# A nanobody against an Eisenbergiella carrier domain-containing protein

The target, a carrier domain-containing protein from Eisenbergiella (possibly one domain of it): MMEKNIEKKVFNIFNKFVSGDRLDLLWNKERDSCLTSEIWGFSALDMLVLYFEIEKEFNIKAESYMVLEYGFSTVNKILRILQGGEVKG

The starting nanobody: QVQLVESGGGSVQPGGSLRLSCVVSGYTSSISTAGWFRQVPGKGLEWVSGIILSDGSAYYADSVKGRFTISQDNAKNTVYLQMNSLKPEDTAMYYCAASQKGRALFGKPAYWGKGTQVTVSS

Modelled complex:
């Protein structure tokens, strides 16, 4: 329930930044690759907007995540943070 | 390829309003996000606002929330920043930025304009 729902929500957010065909490929093979690498191609602007999208969707504080861990550098790091946060709530 | 041209800057008194425009040209169909940054001489860039072009979701730095509104007109390939209740602290060069959707370009995943000056003084 929670982990599947969280992953689906994050996937849907990523679809705003990556075309669907390419997102399916990257999601299957590159969830540990840095989002700002050539593989994902996220800019600094993309990372900021992504961070706030996740803050809005999951009611978390974007500044806390950016300060604490740089935990938004890969898909799997984002999911790890959200799965821990969703246990609280 | 992709070019961003800002306009709408100028001088206003505190409490005044300005609307900045950023016209995006070139391969615009691949742009996923746009936003505004600003820079006071001698200081680093400060993010102001961002927008997801596919659904209009907008985000703001705390320093401008409630005073600034980012929006888009897809028919004109234009992103706007409506700035209300301006303060002297908002004085800066304002830069538009845009990013391509899920694609890496050699050397630059994002595009920047040359900036438009906003000056707020009494």
């Amino acid at each position: 329930m929670m982990e599947k729902n969280i992953e689906k929500k994050v996937f849907n957010i990523f679809n705003k930044f990556v075309s669907g065909d390419r997102l399916d490929l990257l999601w299957n093979k590159e969830r540990d690759s840095c989002l700002t690498s050539e593989i994902w191609g996220f800019s600094a602007l993309d990372m900021l907007v992504l961070y706030f999208e996740i803050e809005k969707e999951f009611n978390i504080k974007a500044e806390s995540y950016m300060v604490l861990e740089y935990g938004f550098s890969t898909v799997n790091k984002i999911l790890r943070i959200l799965q821990g946060g969703e246990v609280k709530g | 390829q992709v070019q961003l041209v800002e306009s709408g800057g100028g001088s206003v008194q505190p409490g005044g309003s300005l609307r900045l425009s950023c016209v995006v040209s070139g391969y615009t169909s691949s742009i996923s996000t746009a936003g505004w940054f600003r820079q006071v001489p001698g200081k680093g860039l400060e993010w102001v606002s961002g927008i997801i072009l596919s659904d209009g979701s907008a985000y703001y730095a705390d320093s401008v929330k409630g005073r600034f509104t980012i929006s888009q007109d897809n028919a004109k390939n234009t992103v706007y920043l409506q700035m209300n209740s301006l303060k002297p602290e908002d004085t800066a060069m304002y830069y538009c930025a845009a990013s391509q959707k899920g694609r890496a370009l050699f050397g630059k995943p994002a595009y920047w304009g040359k900036g438009t000056q906003v000056t707020v003084s009494s």

Residues are numbered sequentially along each chain, not by an antibody scheme, and edits always refer to the binder. The site on the target centres on a helical face with hydrophobic Leu45, Leu48, Val49 and Phe52, flanked by charged Asp46, Glu53 and Lys56. Beside it lie a stretch from Asn15 to Leu25, which includes Lys16 and Phe17, and a loop from Glu38 to Ser43.

At the start, binder framework residues Phe37 and Trp47 rest on the hydrophobic face, with CDR1 and CDR2 alongside, while CDR3 reaches target Phe17, Val18 and Ser43. Every structure here, and every verdict on binding, comes from computation rather than experiment.

## 1. R103G and G107R

Predicted affinity for the R103G/G107R variant goes up sharply. In CDR3, Arg103 only grazes target Gly41, and Gly107 has no lasting contact. Afterwards, the backbone of Gly103 hydrogen-bonds to target Arg22, and Arg107 to the backbone of target Gly41. Glycine may free the loop to turn while the new arginine supplies reach, though their contributions cannot be separated. Both edits are carried forward.

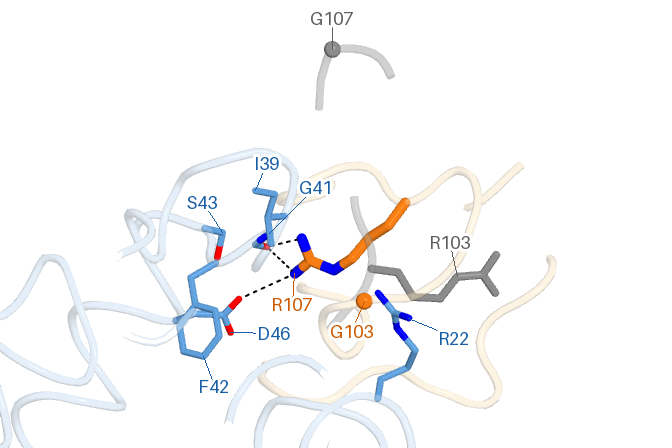
R103G and G107R near target Arg22 and Gly41, with old side chains gray, new ones orange and target residues blue. Here and below, any dashes link polar atoms that lie close in one sampled model; the description keeps to bonds found in a majority of the models.

## 2. G50A and Y59H

Together, G50A and Y59H greatly weaken predicted binding. In CDR2, Tyr59 lies against target Val49, Phe52 and Glu53 and hydrogen-bonds to Glu53 and Lys56. The shorter histidine loses Val49 and Lys56, while Ala50, like the glycine before it, makes only glancing contact. Binder Thr33 picks up target Val49, but binder Ser99 loses its bond to target Asp46. Tyrosine's ability to span nonpolar and charged residues may be what is missed. Neither edit is kept.

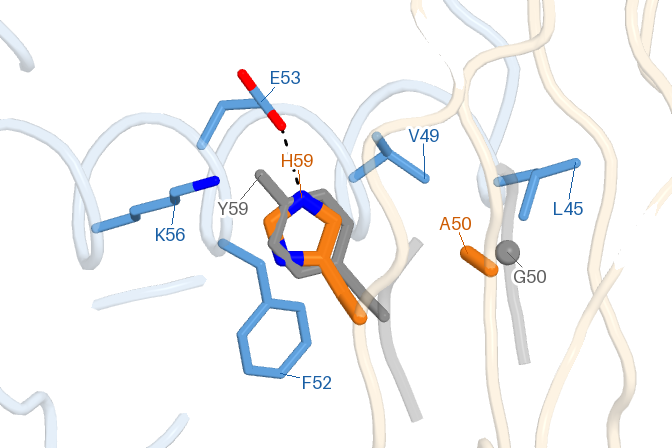
Y59H and G50A with target Leu45, Val49, Phe52, Glu53 and Lys56.

## 3. S57D, Y59I, G102S and A110S

Introduce S57D, Y59I, G102S and A110S, and the model returns a steep decline in binding. No reliable complex emerges, so explanations must rest on the old contacts. Isoleucine cannot make Tyr59's hydrogen bonds, Asp57 would bring negative charge near target Glu53, and serine may constrain the backbone with which Gly102 bonds to target Phe17. Ala110 only skims target Ser43. All four edits are dropped.

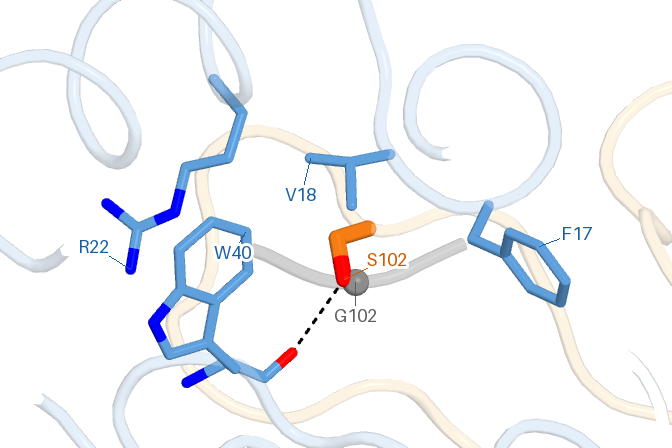
G102S near target Phe17, Val18, Arg22 and Trp40.

## 4. G50F, S54E, A97D and S99H

With G50F, S54E, A97D and S99H, affinity is estimated to be far below that of the best design so far. The binding geometry is uncertain. In CDR3, histidine replaces a small hydroxyl side chain bonded to target Ser43 and Asp46, and Asp97 would put a charge beside target Leu45. In CDR2, Phe50 adds bulk near target Val49, and Glu54 adds charge near target Lys16. No single cause can be identified, and the set is discarded.

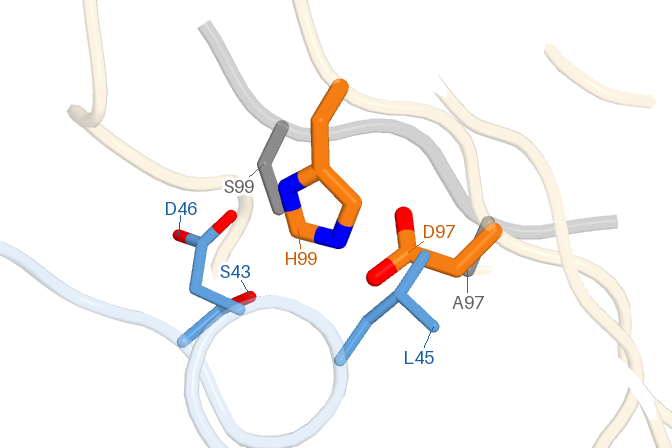
S99H and A97D beside target Ser43, Leu45 and Asp46.

## 5. I52Y, A98I, K101M and G103D

Predicted affinity for the variant with I52Y, A98I, K101M and G103D falls a long way. The model cannot place it with confidence. Binder Ile52 fits against target Lys16, Val49 and Glu53, where tyrosine may be too large, and aspartate may disturb the backbone bond from Gly103 to target Arg22. Binder Ala98 and Lys101 have little or no contact to lose. None of the edits is kept.

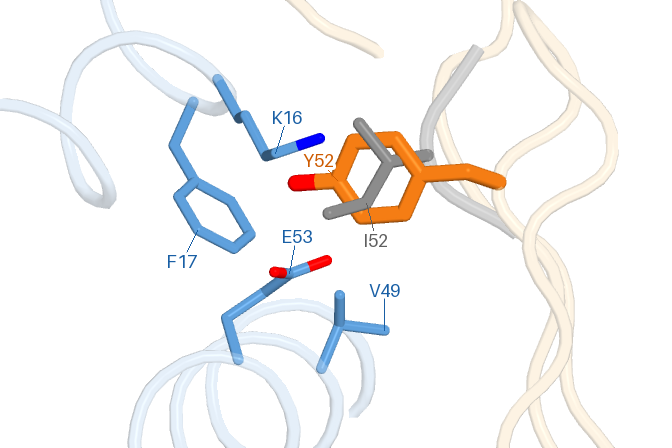
I52Y among target Lys16, Phe17, Val49 and Glu53.

## 6. T33L and A98F

T33L and A98F substantially weaken modelled binding. In CDR1, Thr33 nestles against target Phe17 and Leu45 and hydrogen-bonds to Asp46. Leucine extends the packing to Asp46 and Val49 but has no hydroxyl, and covering a carboxylate without bonding to it is plausibly costly. Position 98 stays off the target. Binder Lys101 gains a bond to the backbone of target Asn15, while binder Ser99 loses one to target Ser43. The pair is rejected.

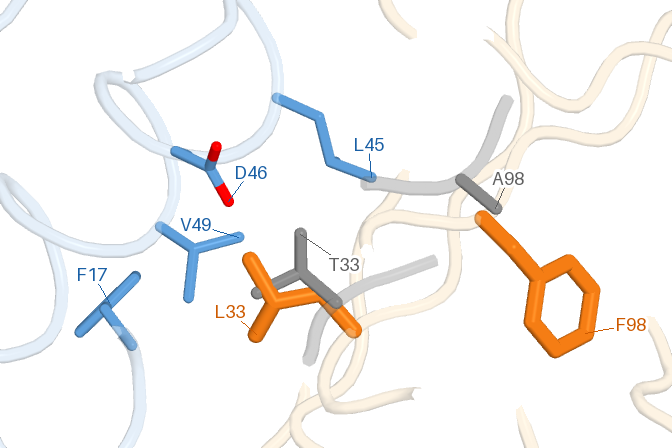
T33L and A98F with target Phe17, Leu45, Asp46 and Val49.

## 7. G35T and Y59V

Introducing G35T and Y59V brings a large predicted decline in binding. There is no trustworthy structure to inspect. Valine lacks both the ring that Tyr59 sets against target Phe52 and the hydroxyl for Glu53 and Lys56, consistent with the earlier replacements there. Threonine at CDR1 position 35 could also crowd target Leu45. Both edits are dropped.

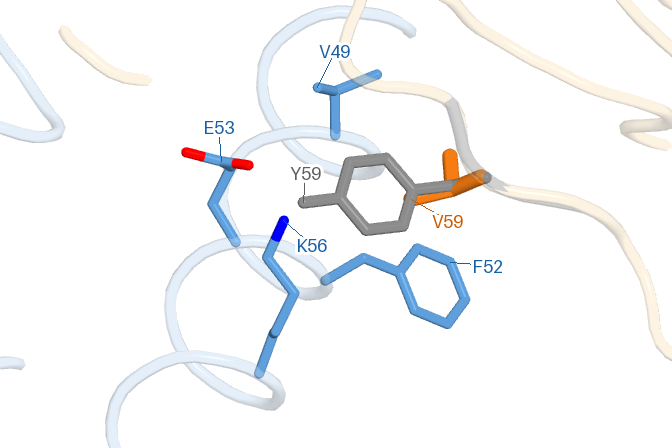
Y59V laid onto the earlier design's pose, beside target Val49, Phe52, Glu53 and Lys56.

## 8. T33R and D55V

The T33R/D55V variant's estimated affinity is much lower than that of the best design so far. Its placement is unresolved. Arginine could in principle pair with target Asp46, but may be too long for Thr33's place against target Phe17 and Leu45. In CDR2, valine forfeits Asp55's salt bridge to target Lys16, although it also removes a like charge near target Glu53. Neither edit goes forward.

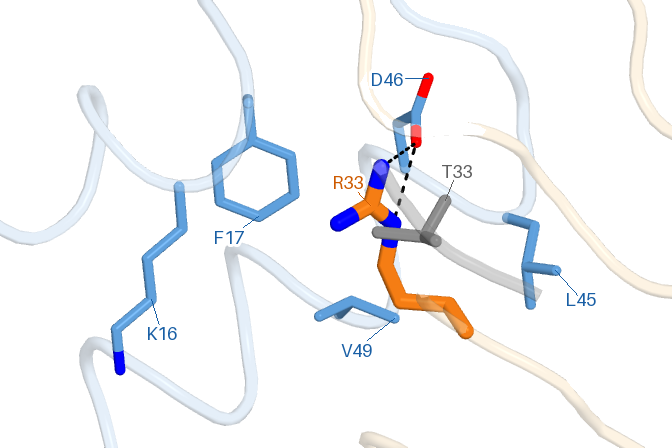
T33R near target Lys16, Phe17, Leu45, Asp46 and Val49.

## 9. T33S and S57K

Predicted affinity for the T33S/S57K variant drops steeply. No dependable binding mode is found. Serine keeps a hydroxyl for target Asp46 but lacks threonine's methyl group, which may be needed against target Phe17 and Leu45. Lysine replaces a CDR2 serine that lightly touches target Lys16, Glu53 and Lys56, a patch of mixed charge. The pair is discarded.

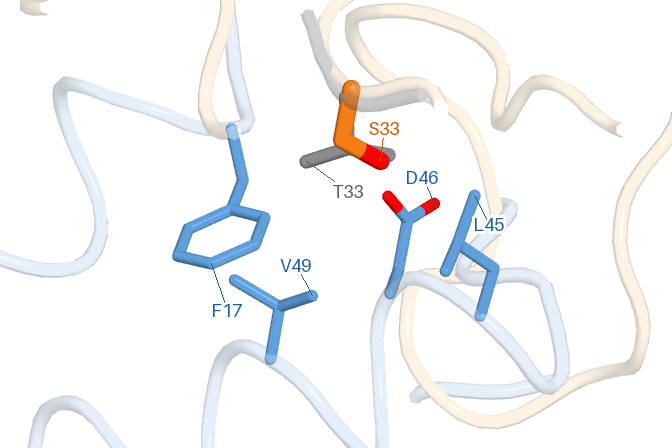
T33S laid onto the earlier design's pose, with target Phe17, Leu45, Asp46 and Val49.

## 10. T33S and S57T

T33S with S57T strongly weakens computed binding. Again the model settles on no convincing complex. Position 57 receives only a mild, uncharged change this time, so suspicion falls on the shared T33S, although it is never tested alone. Binder position 33 appears to need threonine's shape as well as its hydroxyl. These edits are also dropped.

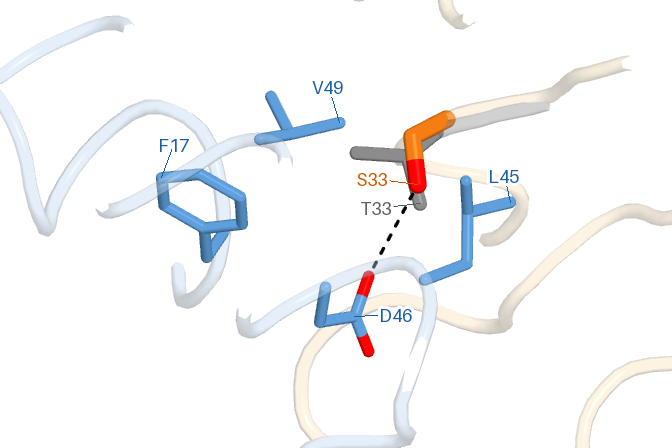
T33S among target Phe17, Leu45, Asp46 and Val49.

## 11. S32A, L105E, F106E and A110N

Introduce S32A, L105E, F106E and A110N, and the prediction is an improvement in binding. Ala32 in CDR1 retains serine's packing on target Phe17. In CDR3, Asn110 sits more fully against target Ser43, and two hydrophobic residues without steady contacts become glutamates: Glu105 stays clear, while Glu106 brushes the oppositely charged target Arg22.

CDR3's other contacts shift. Binder Lys101 now meets target Lys16, binder Arg107 pairs with target Glu38, and binder Lys108 bonds to the backbone of target Phe17. The backbone bonds of binder Gly102 and Gly103 are lost. The gain may come from this rearrangement, and all four edits are carried forward.

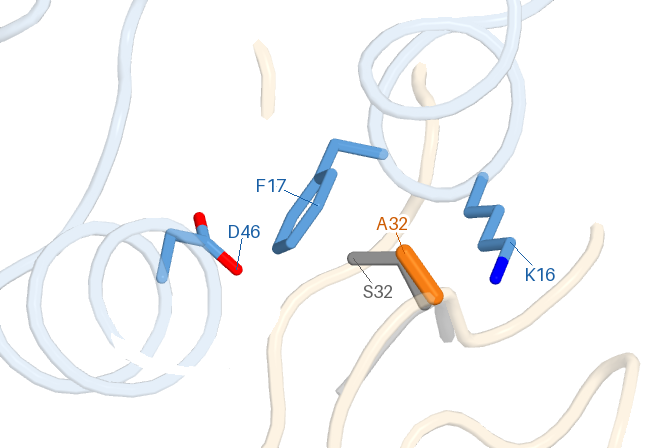
S32A near target Lys16, Phe17 and Asp46.

## 12. S57K and R107K

The S57K/R107K variant's affinity is estimated to be lower than that of the best design so far. Lys57 gains a salt bridge to target Glu53 but also approaches the positive target Lys16. Lys107 only grazes target Glu38, losing arginine's packing and salt bridge. Positive charge alone seems insufficient at 107, perhaps because arginine reaches farther and bonds more broadly. Neither edit is kept.

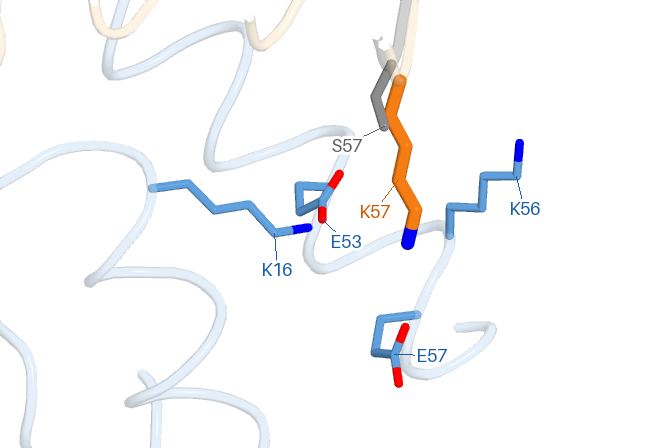
S57K with target Lys16, Glu53, Lys56 and Glu57.

## 13. I52R and G103S

Predicted affinity for the I52R/G103S variant goes down heavily. The complex cannot be modelled with confidence. Arginine would put a long, charged chain where binder Ile52 meets target Val49 and Lys16, which nearby Glu53 may not make up for. Binder Gly103 only skims target Ser19 and Arg22, though serine could restrict the loop. Both edits are rejected.

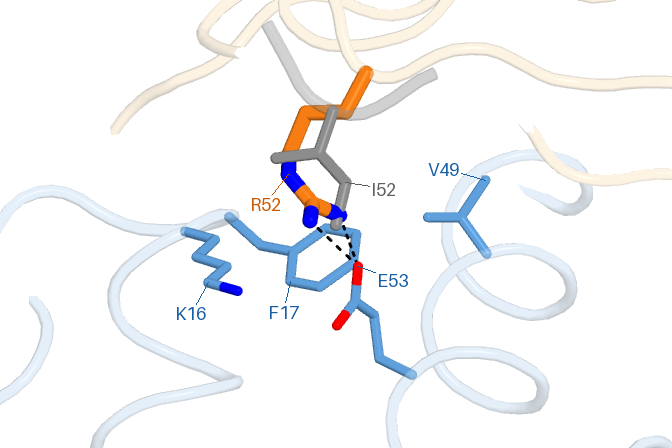
I52R beside target Lys16, Phe17, Val49 and Glu53.

## 14. I52E and S54T

I52E and S54T are predicted to weaken binding greatly. The model again offers no reliable arrangement. Glutamate might suit target Lys16 but would face Val49 and the like-charged Glu53, whereas S54T is a modest change at a faint contact with Lys16. With the tyrosine and arginine candidates, this suggests that binder position 52 favors a compact hydrophobic group. The pair is dropped.

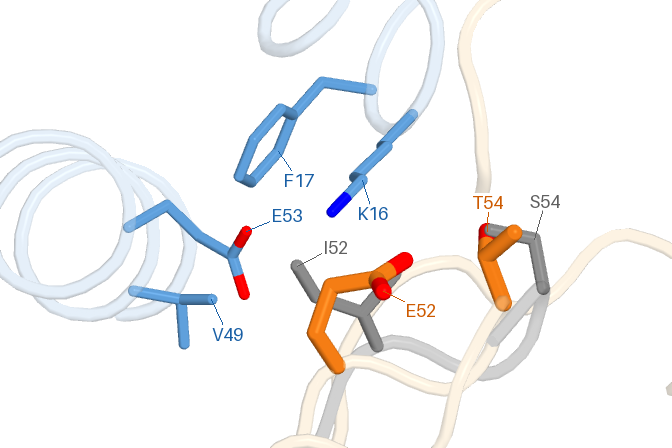
I52E and S54T near target Lys16, Phe17, Val49 and Glu53.

## 15. A34M and P109S

Introducing A34M and P109S yields a modelled improvement in binding. Their own contacts do not explain it: CDR1 position 34 touches target Leu45 only lightly before and after, and CDR3 position 109 has no lasting contact. Elsewhere, binder Lys101 gains a backbone-to-backbone bond with target Ser19, and binder Arg107 packs against target Arg22 despite their like charges, while binder Ser99 loses its bond to target Ser43. An indirect effect on loop shape is plausible. Both edits are carried forward.

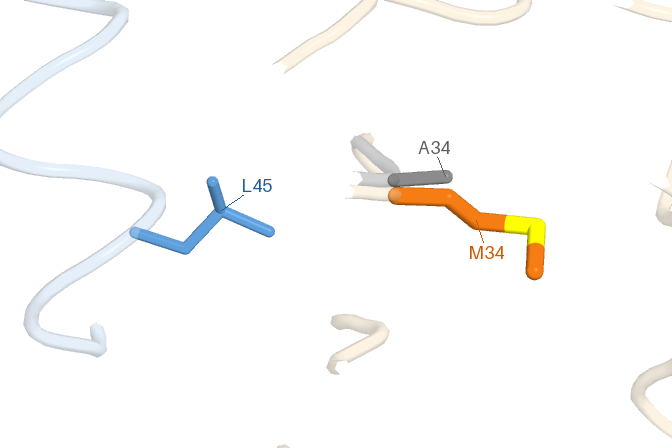
A34M beside target Leu45.

## 16. M34A and E106F

With M34A and E106F, estimated affinity is below that of the best design so far. Both edits restore starting residues. Ala34 still grazes target Leu45, while Phe106 loses glutamate's light contact with target Arg22. Binder Lys101 leaves target Ser19, and binder Arg107 no longer packs against Arg22. Bonds to target Asn15, Phe17 and Ser43 return but apparently do not compensate. Met34, Glu106 or both may support the favored CDR3 arrangement, and both stay.

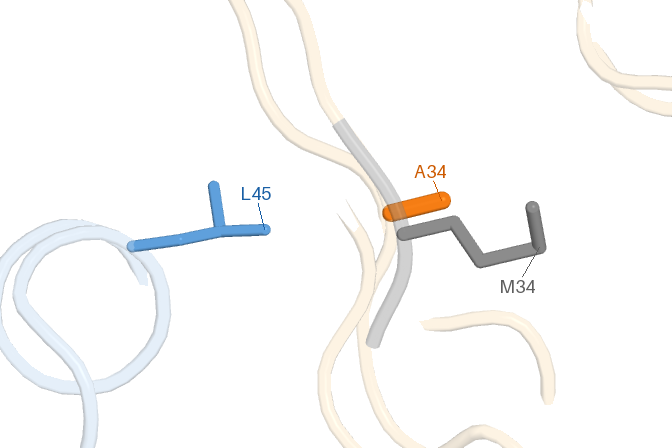
M34A next to target Leu45.

## 17. E106A and R107W

Predicted affinity for the E106A/R107W variant goes down. Ala106 makes no steady contact, and Trp107 merely brushes target Glu38 and Ile39, without arginine's salt bridge to Glu38 or packing on Arg22. Binder Lys101 loses its backbone bond to target Ser19, and binder Lys108 its hold on target Phe17, as the same three bonds return as in the previous candidate. Aromatic bulk seems a poor substitute at this charged edge. Neither edit is kept.

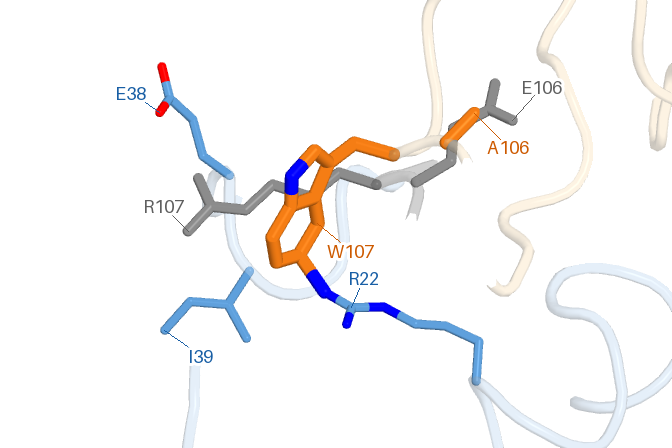
R107W and E106A with target Arg22, Glu38 and Ile39.

## 18. G102E and N110G

G102E and N110G greatly weaken predicted binding. Gly102's backbone bond to target Ser19 gives way to glancing contacts with Phe17 and Ser19, and Gly110 loses most of asparagine's contact with target Ser43. Binder Lys101, Arg107 and Lys108 also lose contacts, despite gains at target Asn15, Ser43 and Val49. The loop may need glycine's flexibility at 102, a side chain at 110, or both. The pair is rejected.

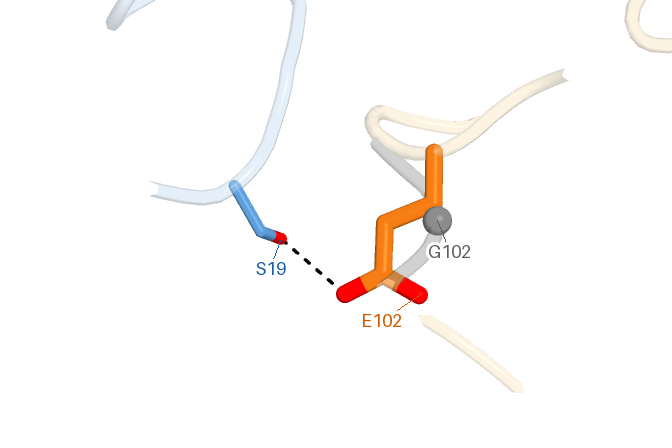
G102E beside target Ser19.

## What the target asks of a binder

The best design overall is candidate 15, which carries S32A, A34M, R103G, L105E, F106E, G107R, P109S and A110N. Its interface is confidently modelled, and its predicted binding is far better than that of the start.

Its sequence: QVQLVESGGGSVQPGGSLRLSCVVSGYTSSIATMGWFRQVPGKGLEWVSGIILSDGSAYYADSVKGRFTISQDNAKNTVYLQMNSLKPEDTAMYYCAASQKGGAEERKSNYWGKGTQVTVSS

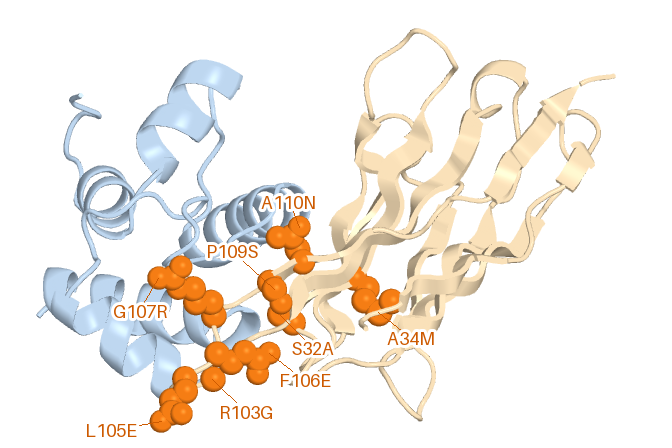
The whole final complex, with the target pale blue, the binder pale orange and side chains that differ from the start as orange spheres.

The predictions favor keeping the original core. Binder Thr33 offers compact packing against target Phe17 and Leu45 with a hydroxyl for Asp46. Binder Ile52 supplies a hydrophobic group against target Val49, and binder Tyr59 a ring for target Phe52 with a hydroxyl for Glu53 and Lys56. Binder Asp55 pairs with target Lys16, and binder Ser99 bonds to target Asp46. Framework Phe37 and Trp47, never varied, cover target Leu45, Leu48 and Phe52.

In CDR3, the predictions favor glycines at 102 and 103, with the backbone of binder Lys101 and Gly102 meeting target Ser19. They also favor arginine at 107 for target Glu38, glutamate at 106 near target Arg22, and asparagine at 110 against target Ser43. Binder Lys108, also unvaried, lies against target Phe17 and Trp40 to Phe42 and forms a salt bridge with Asp46.

Because every candidate combines edits, these preferences remain inferences. The predictions argue against resizing Thr33, putting charge or an aromatic ring at 52, shortening Tyr59, adding a side chain at 102, and exchanging Arg107 for lysine or tryptophan.